Mutating a minibinder against a bacterial NTF2 family protein

The starting design is a helical minibinder of 94 residues that rests its first, second and fourth helices against a mostly helical patch of its target, a bacterial nuclear transport factor 2 family protein. All structures and binding effects here are computed; none are measured.

Target sequence: MKELIETFYTGLNEQNAEKMISCYHEDVVFEDPAFGKLNSDRAKKMWKMLCKNGKDMKIEFSKIEANDQKGSAHWEAWYTFSQTGRSVHNSIDAEFEFKDGKIIKHIDHFNLHQWASQAIGWKGKLLGGTNFFKKKLQQQTNRLLDKF

Starting binder sequence: GEEEKAEILEFLKEMIEQAEKMIKDEDPDFNPFEMEVLKNLLPLLKKLYEFVKNSTVEEIKEGFGVGEGDTMFNKGLEVLQRLFEEAEEIAKKQ

Backbone model:
């Protein structure tokens, strides 16, 4: 299963959403701080959107651990947040569960406050650690996903 | 309601604590204008916090101008936006 995780992140670094989606079980569930919980169709749609809109994104991945049921990885992303033009370096810890040789559960953990500070600047540093900011960000990201 | 009041207090408390830290540390992410705005904003945030803390839900709704179809939290955000603008106006006169 380590090879499956490696394929997933190789796809992300290549902006190849189809490669990433091929690693997902048809019933996959995804969650992160920016989008909240997404079902299979929305999770796949999210990666398509991110790959299409994030052409300048570079990633590095490491610390891949896996057995037949569970896995984990560390990855980092560098990109420009288009709304502000600010550079972002996000550090993410991923958890995976597997079924039928595919990812059926995928949870990304990262510091939303630190992300907001980088992406938005001082107002993001002031506001980005609040539950309100998290709720509004998730509403905005899901609206973008709905339109994609 | 009382849950919204608690959420507003938590939000303001965290903002105040973060602002105090940024000012104390002279956070390098702030240019001089932004730091001046933050320094002007902090006492306004503290005043708002004390108002909310010391007021009943009904008093907060009246003070924020909460009408039908609005939430106390959303109207509180409008108040906060006005405080940002006030802090910016003070800094521009520097």
């Amino acid at each position: 299963m380590k090879e499956l995780i490696e394929t997933f992140y190789t796809g992300l670094n290549e902006q190849n959403a189809e490669k990433m989606i091929s690693c997902y079980h048809e019933d996959v569930v995804f969650e992160d701080p920016a989008f909240g919980k997404l079902n299979s169709d929305r999770a796949k749609k999210m990666w398509k959107m991110l790959c299409k809109n994030g052409k300048d994104m570079k990633i590095e991945f490491s610390k891949i651990e896996a057995n037949d049921q569970k896995g984990s990885a560390h990855w980092e992303a560098w990109y420009t947040f288009s709304q502000t033009g600010r550079s972002v370096h996000n550090s993410i810890d991923a958890e995976f569960e597997f079924k039928d040789g595919k990812i059926i559960k995928h949870i990304d953990h990262f510091n939303l406050h630190q992300w907001a500070s980088q992406a938005i600047g001082w107002k993001g540093k002031l506001l980005g650690g609040t539950n309100f900011f998290k709720k509004k960000l998730q509403q905005q990201t899901n609206r973008l996903l709905d339109k994609f | 309601g009382e849950e919204e009041k608690a959420e507003i207090l938590e939000f303001l408390k965290e903002m105040i604590e973060q602002a105090e830290k940024m000012i104390k540390d002279e956070d390098p992410d702030f240019n001089p204008f932004e730091m001046e705005v933050l320094k002007n904003l902090l006492p306004l945030l503290k005043k708002l916090y004390e108002f909310v803390k010391n007021s009943t839900v009904e008093e907060i709704k009246e003070g924020f101008g909460v009408g039908e179809g609005d939430t106390m939290f959303n109207k509180g955000l409008e108040v906060l936006q006005r405080l940002f603008e006030e802090a910016e106006e003070i800094a521009k006169k520097q």

On the binder's first helix, F11, M15 and M22 cover the target's K125, L126, L127 and T130. Binder F30, E34 and V37 gather around target W122. On the fourth helix, F73 and L77 meet target F132, while F84 lies against target W122, K123 and L126. Salt bridges link binder D27 and D29 to target K125, and binder E88 to target K123. Each round mutates the parent sequence, meaning the best design so far.

Binder D27 sits in a loop, paired with target K125. Does D27->K improve, impair or maintain binding? It likely improves it greatly, and this variant becomes the parent sequence. K27 makes no lasting contact with the target, but binder Q18 gains a hydrogen bond to the backbone of target K125, and binder L38 now meets target W122. The benefit seems indirect, perhaps because releasing the salt bridge lets the binder settle differently.

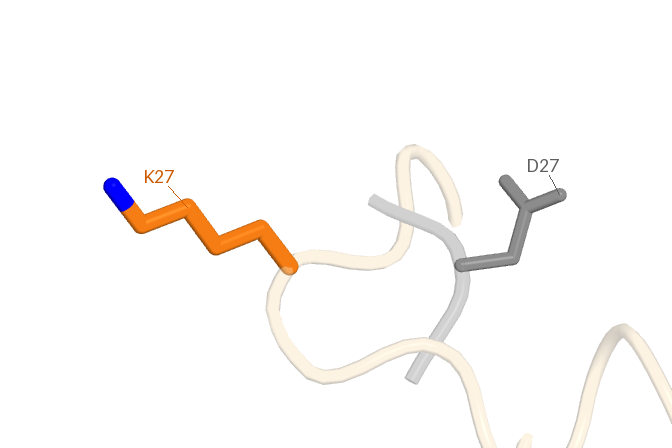
D27->K with the old binder laid onto the new pose, the old side chain gray and the new one orange; target residues, blue in close-ups, are too distant to appear here. Only one of the repeated predictions is pictured each time, with dashes for its possible hydrogen bonds; the text goes by what most predictions agree on, which may be fewer bonds.

Binder Q18, on the first helix, touches target L126 as well as bonding to the K125 backbone. Is the Q18->M variant a stronger binder than the parent sequence? No, it is predicted to be far weaker. Methionine touches target H113, L126 and G129, and binder E14 and D29 pick up hydrogen bonds. Apparently none of this makes up for the bond formed by glutamine's amide.

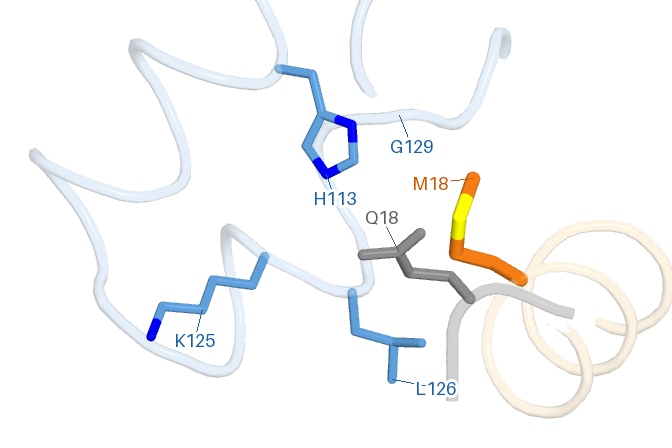
Q18->M with target H113, K125, L126 and G129.

Binder E14, a turn earlier, leans on T130 in a target loop. Would you expect E14->V to destabilise the complex? No, its stability likely stays about the same. Valine keeps the T130 contact, which suggests that a negative charge is unnecessary here. Like any neutral mutation, it is not carried forward.

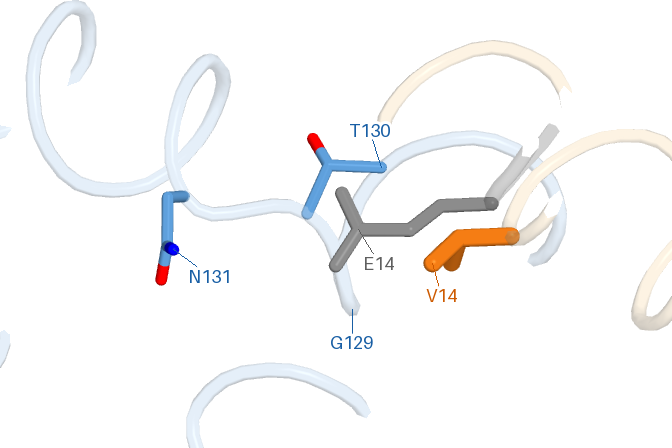
E14->V with target G129, T130 and N131.

On the second helix, binder E34 lies against target W122. What does E34->I do to binding? Predicted binding becomes weaker. Isoleucine still touches W122, but binder F30 and F84 lose that ring, and binder D29 loses its salt bridge to target K125. The branched side chain may disturb how its neighbours fit around the tryptophan.

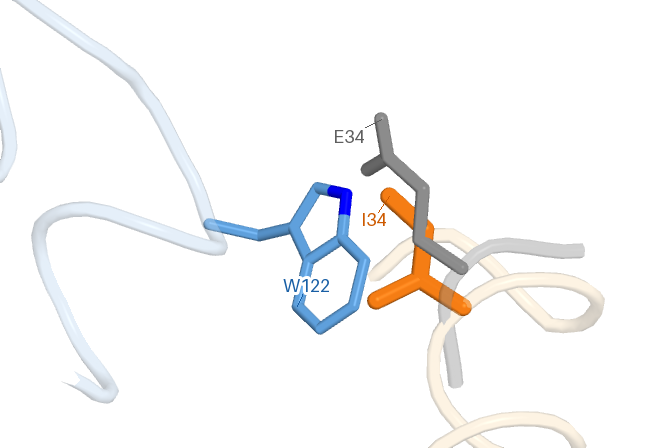
E34->I beside target W122.

The next round combines F11->M and Q18->L on the first helix. Binder F11 covers target L127, T130 and F132, while Q18 engages target K125 and L126. Does the pair help, hurt or preserve binding? It likely hurts a great deal. M11 keeps only F132, and L18 touches only target G129. Lost packing and the missing glutamine hydrogen bond could both contribute.

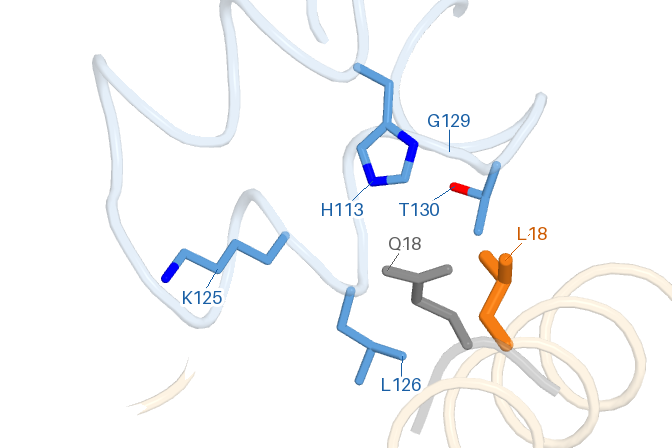
Q18->L with target H113, K125, L126, G129 and T130.

Binder M15, also on the first helix, nestles against target L126 and L127. Does M15->W make a stronger binder? No, it is expected to be much weaker. No reliable bound arrangement emerges, so there are no new contacts to interpret. A rigid indole may simply be too large for the space that flexible methionine fills.

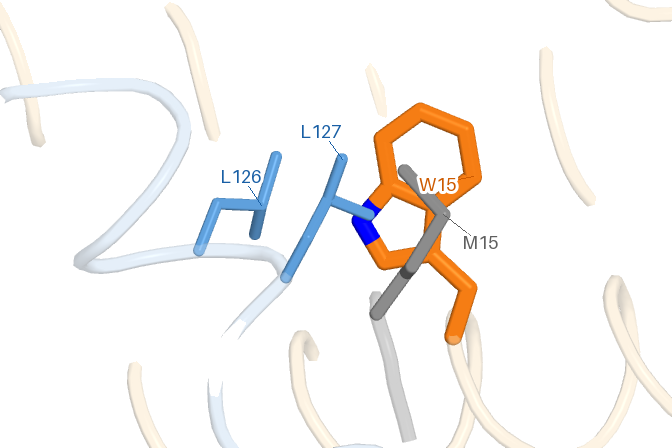
M15->W with target L126 and L127.

Now M15->W comes with F84->D, which replaces the binder's fourth-helix ring against target W122, K123 and L126. Would you expect these mutations to destabilise the complex? Yes, it is likely destabilised severely. The binder's placement is again uncertain. Burying an aspartate would plausibly be costly, but M15->W is already very damaging alone, so the effect of D84 is unknown.

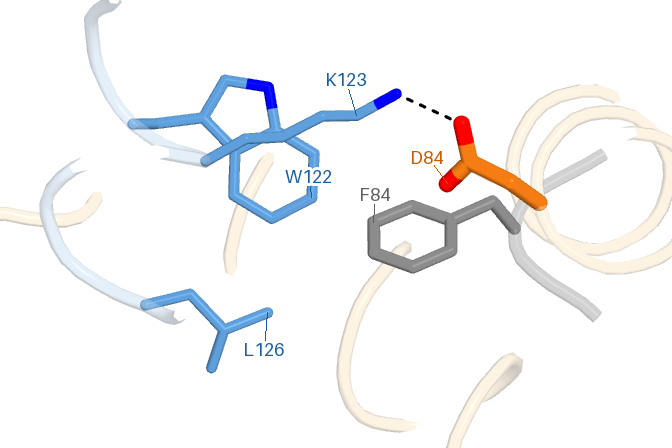
F84->D with target W122, K123 and L126.

Q18->I returns to the binder glutamine that bonds to target K125 and touches L126. What is the consequence for binding? Computed binding weakens. Isoleucine contacts target L126 and G129, and binder E88 forms a salt bridge with target K123. As with methionine, nonpolar contact seems a poor substitute for the backbone hydrogen bond.

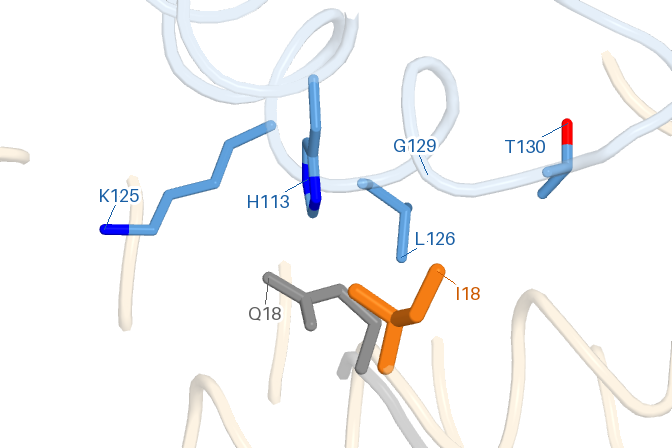
Q18->I with target H113, K125, L126, G129 and T130.

Binder E62 is on the third helix and has no persistent contact with the target. Does E62->A improve, impair or maintain binding? It likely maintains it. Alanine makes no lasting contact either, as fits a position outside the interface.

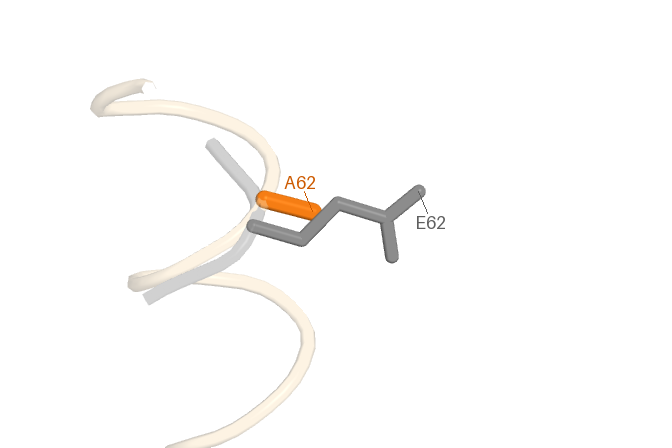
E62->A, with no target residue near enough to show.

Binder E7, early in the first helix, also lacks a regular partner on the target. Does the E7->A variant bind more tightly than the parent sequence? No, the two are predicted to be about equivalent. Alanine finds no partner, and in this parent sequence there is apparently little to lose by trimming the glutamate.

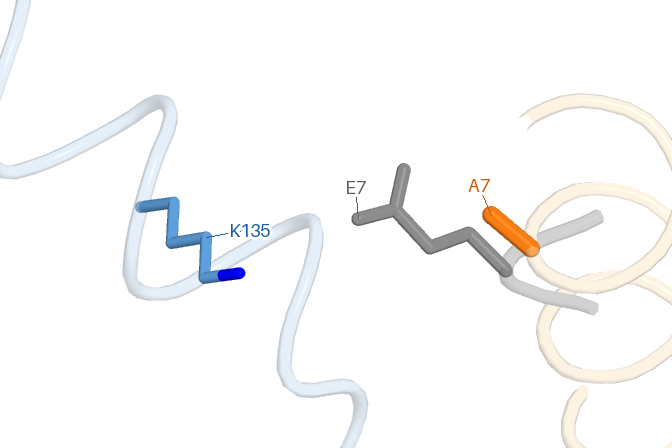
E7->A with target K135.

Binder E10, on the first helix, hydrogen bonds to target N131, and binder F73, on the fourth, touches target F132. Would E10->Y with F73->M destabilise the complex? No, stability is likely about unchanged. Y10 gives up the hydrogen bond, while M73 stays against F132. The bond may be dispensable and methionine an adequate nonpolar stand-in, though opposing effects could also cancel.

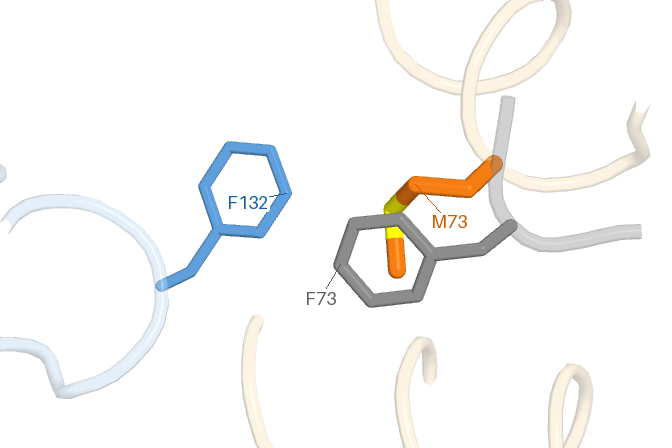
F73->M beside target F132.

Binder V37 meets target W122 from the second helix. What does V37->W do to binding? Very little; modelled binding stays about level. The tryptophan keeps W122 and also reaches target K123. There seems to be room for a large side chain here, but no clear reward for it.

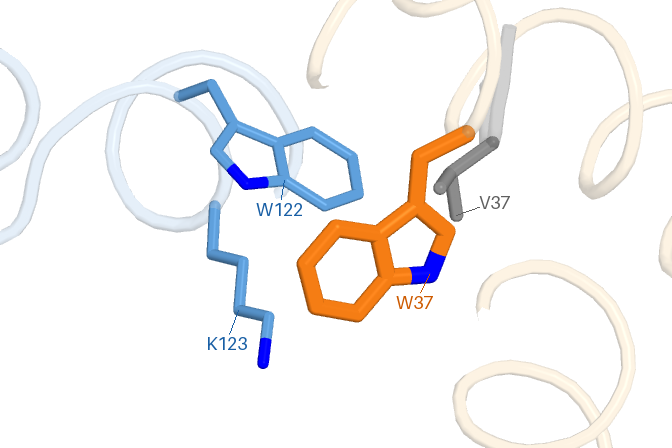
V37->W with target W122 and K123.

E34->F puts an aromatic ring where the binder's glutamate rests on target W122. Does it strengthen, weaken or preserve binding? It likely weakens it sharply. F34 touches W122, but binder L38 no longer does. Both isoleucine and phenylalanine cost other residues their contact with W122, so crowding is a plausible cause, although the lost charge may matter too.

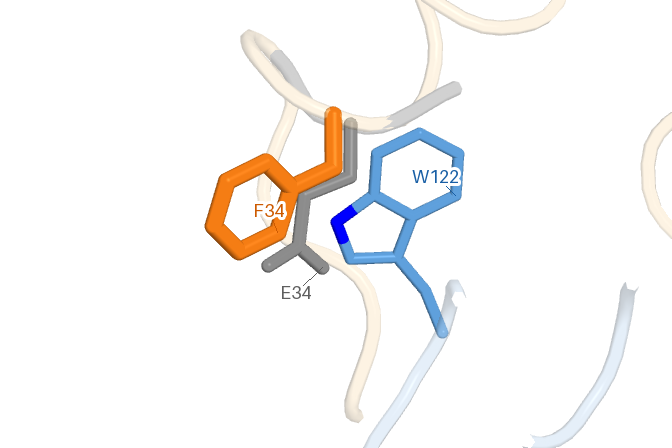
E34->F beside target W122.

Binder F11 spans target L127, T130 and F132, and binder F73 shares F132. Is a variant with F11->Y and F73->W a stronger binder? No, it is predicted to be far weaker. Both new rings touch F132, and Y11 keeps T130 but loses L127. The larger, more polar rings may fit this nonpolar patch poorly, though neither mutation is tested alone.

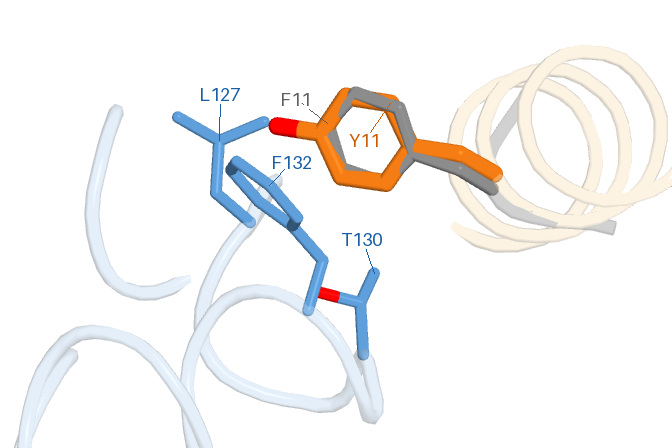
F11->Y with target L127, T130 and F132.

F11->Q and E34->Y change the binder's ring over target L127, T130 and F132 together with its glutamate beside target W122. Would you expect a less stable complex? Yes, likely a much less stable one. Q11 hydrogen bonds to the backbone of target N131 but leaves L127, while Y34 stays on W122. Despite other new contacts, binder M15 loses target L126 and binder D29 loses its salt bridge. The first helix may be shifting off the target's leucines, and either mutation could contribute.

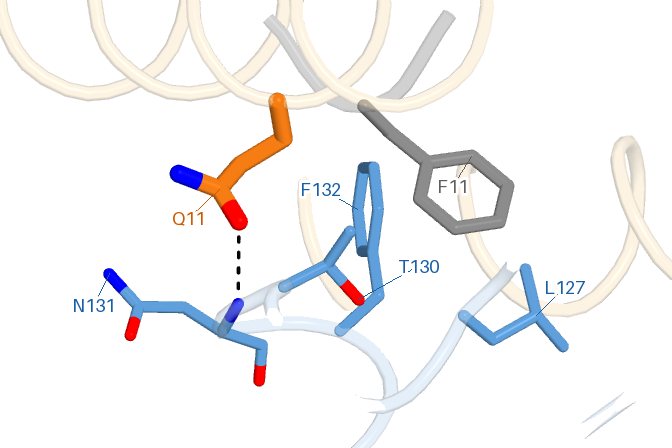
F11->Q with target L127, T130, N131 and F132.

Binder M15 touches target L126 and L127, and binder L77, on the fourth helix, touches target F132. What follows from combining M15->T and L77->W? Predicted binding becomes stronger, and both mutations join the parent sequence. T15 keeps only L126, while W77 spans target L127, F132 and K136. Binder F73 now reaches target K135 and K136, and binder E7 forms a salt bridge with K135, though E14 leaves target T130. The smaller threonine may make room for tryptophan to take over L127, but the gain can only be assigned to the pair.

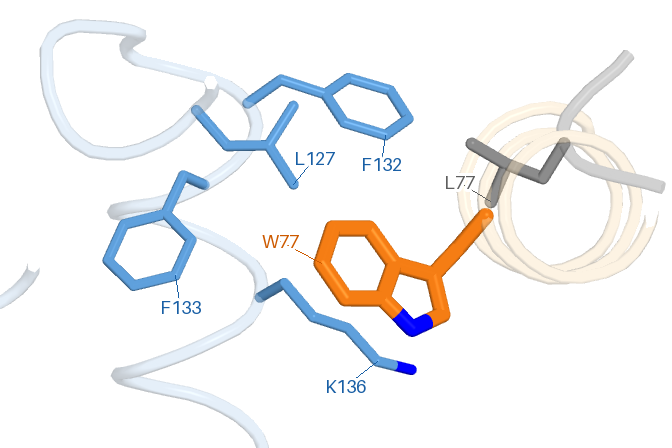
L77->W with target L127, F132, F133 and K136.

In this parent sequence, binder F11 still covers target L127, T130 and F132, and binder Q18 still bonds to target K125. Does F11->N with Q18->Y improve, impair or maintain binding? It likely impairs it heavily. N11 touches only F132, bonding to its backbone, and Y18 meets target H113 and L126 without the K125 bond. Binder M22 also loses target W122, K125 and L126, suggesting that the first helix sits less snugly.

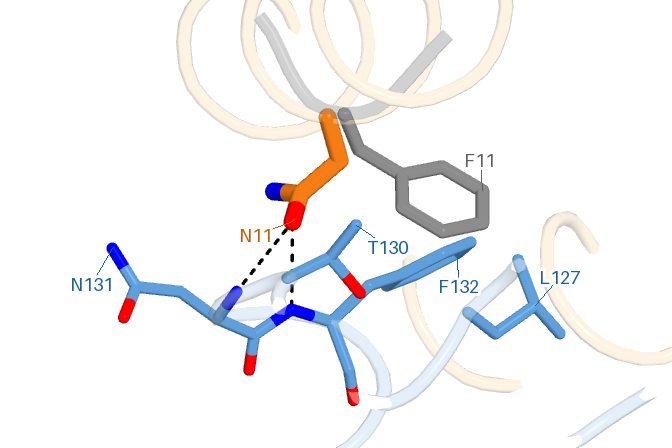
F11->N with target L127, T130, N131 and F132.

Binder L38, on the second helix, contacts both target W122 and L126. Does the L38->F variant bind more strongly than the parent sequence? No, its computed binding is much weaker. F38 keeps only W122, and binder M22 and F30 lose their contact with that residue. The wider ring probably disrupts a closely fitted cluster.

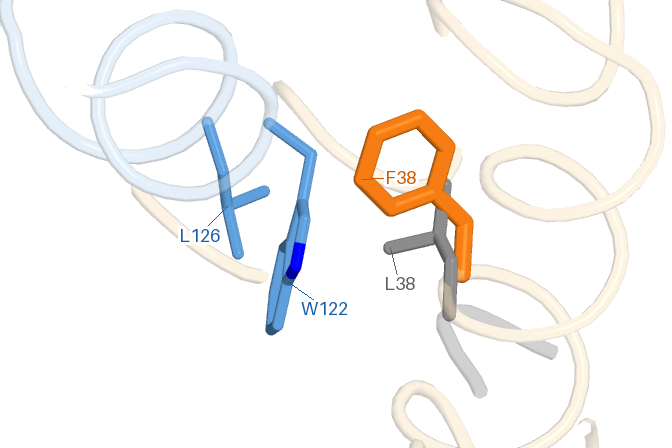
L38->F with target W122 and L126.

The best design overall carries D27->K, M15->T and L77->W. It is predicted to bind far better than the starting design, and its interface is modelled with confidence.

Final binder sequence: GEEEKAEILEFLKETIEQAEKMIKDEKPDFNPFEMEVLKNLLPLLKKLYEFVKNSTVEEIKEGFGVGEGDTMFNKGWEVLQRLFEEAEEIAKKQ

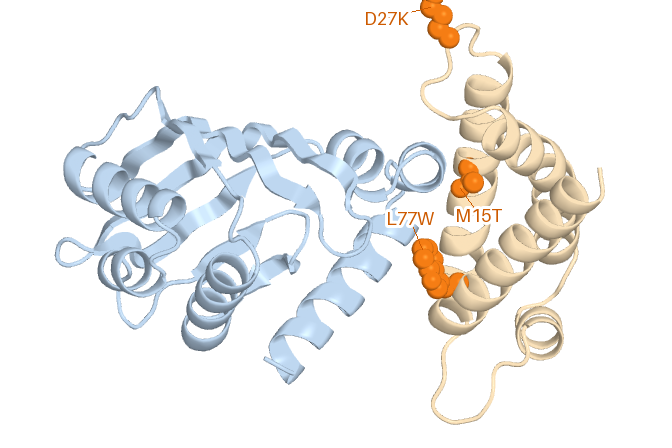
The whole final complex, with the target pale blue, the binder pale orange and the side chains that differ from the start as orange spheres.

Against this target, the predictions favor closely fitted nonpolar cover for W122, L126, L127 and F132. On the binder, that means M22, F30, L38 and F84 around target W122, with F11 and W77 across target L127 and F132. The large ring at binder position 77 is favored in company with the small threonine at 15. Phenylalanine looks worth keeping at 11, although every replacement there comes with a second mutation.

Among the binder's polar residues, the predictions favor glutamine at 18, whose amide reaches the backbone of target K125, glutamate at 34 beside target W122, and lysine over aspartate at 27. Binder positions 14, 37 and 62 tolerate the mutations tried, as does position 7 before its salt bridge appears. The changes to avoid are tryptophan at 15, phenylalanine at 38 and nonpolar replacements at 18 or 34. A new side chain can touch the target and still lower predicted binding, especially when its neighbours lose their own contacts.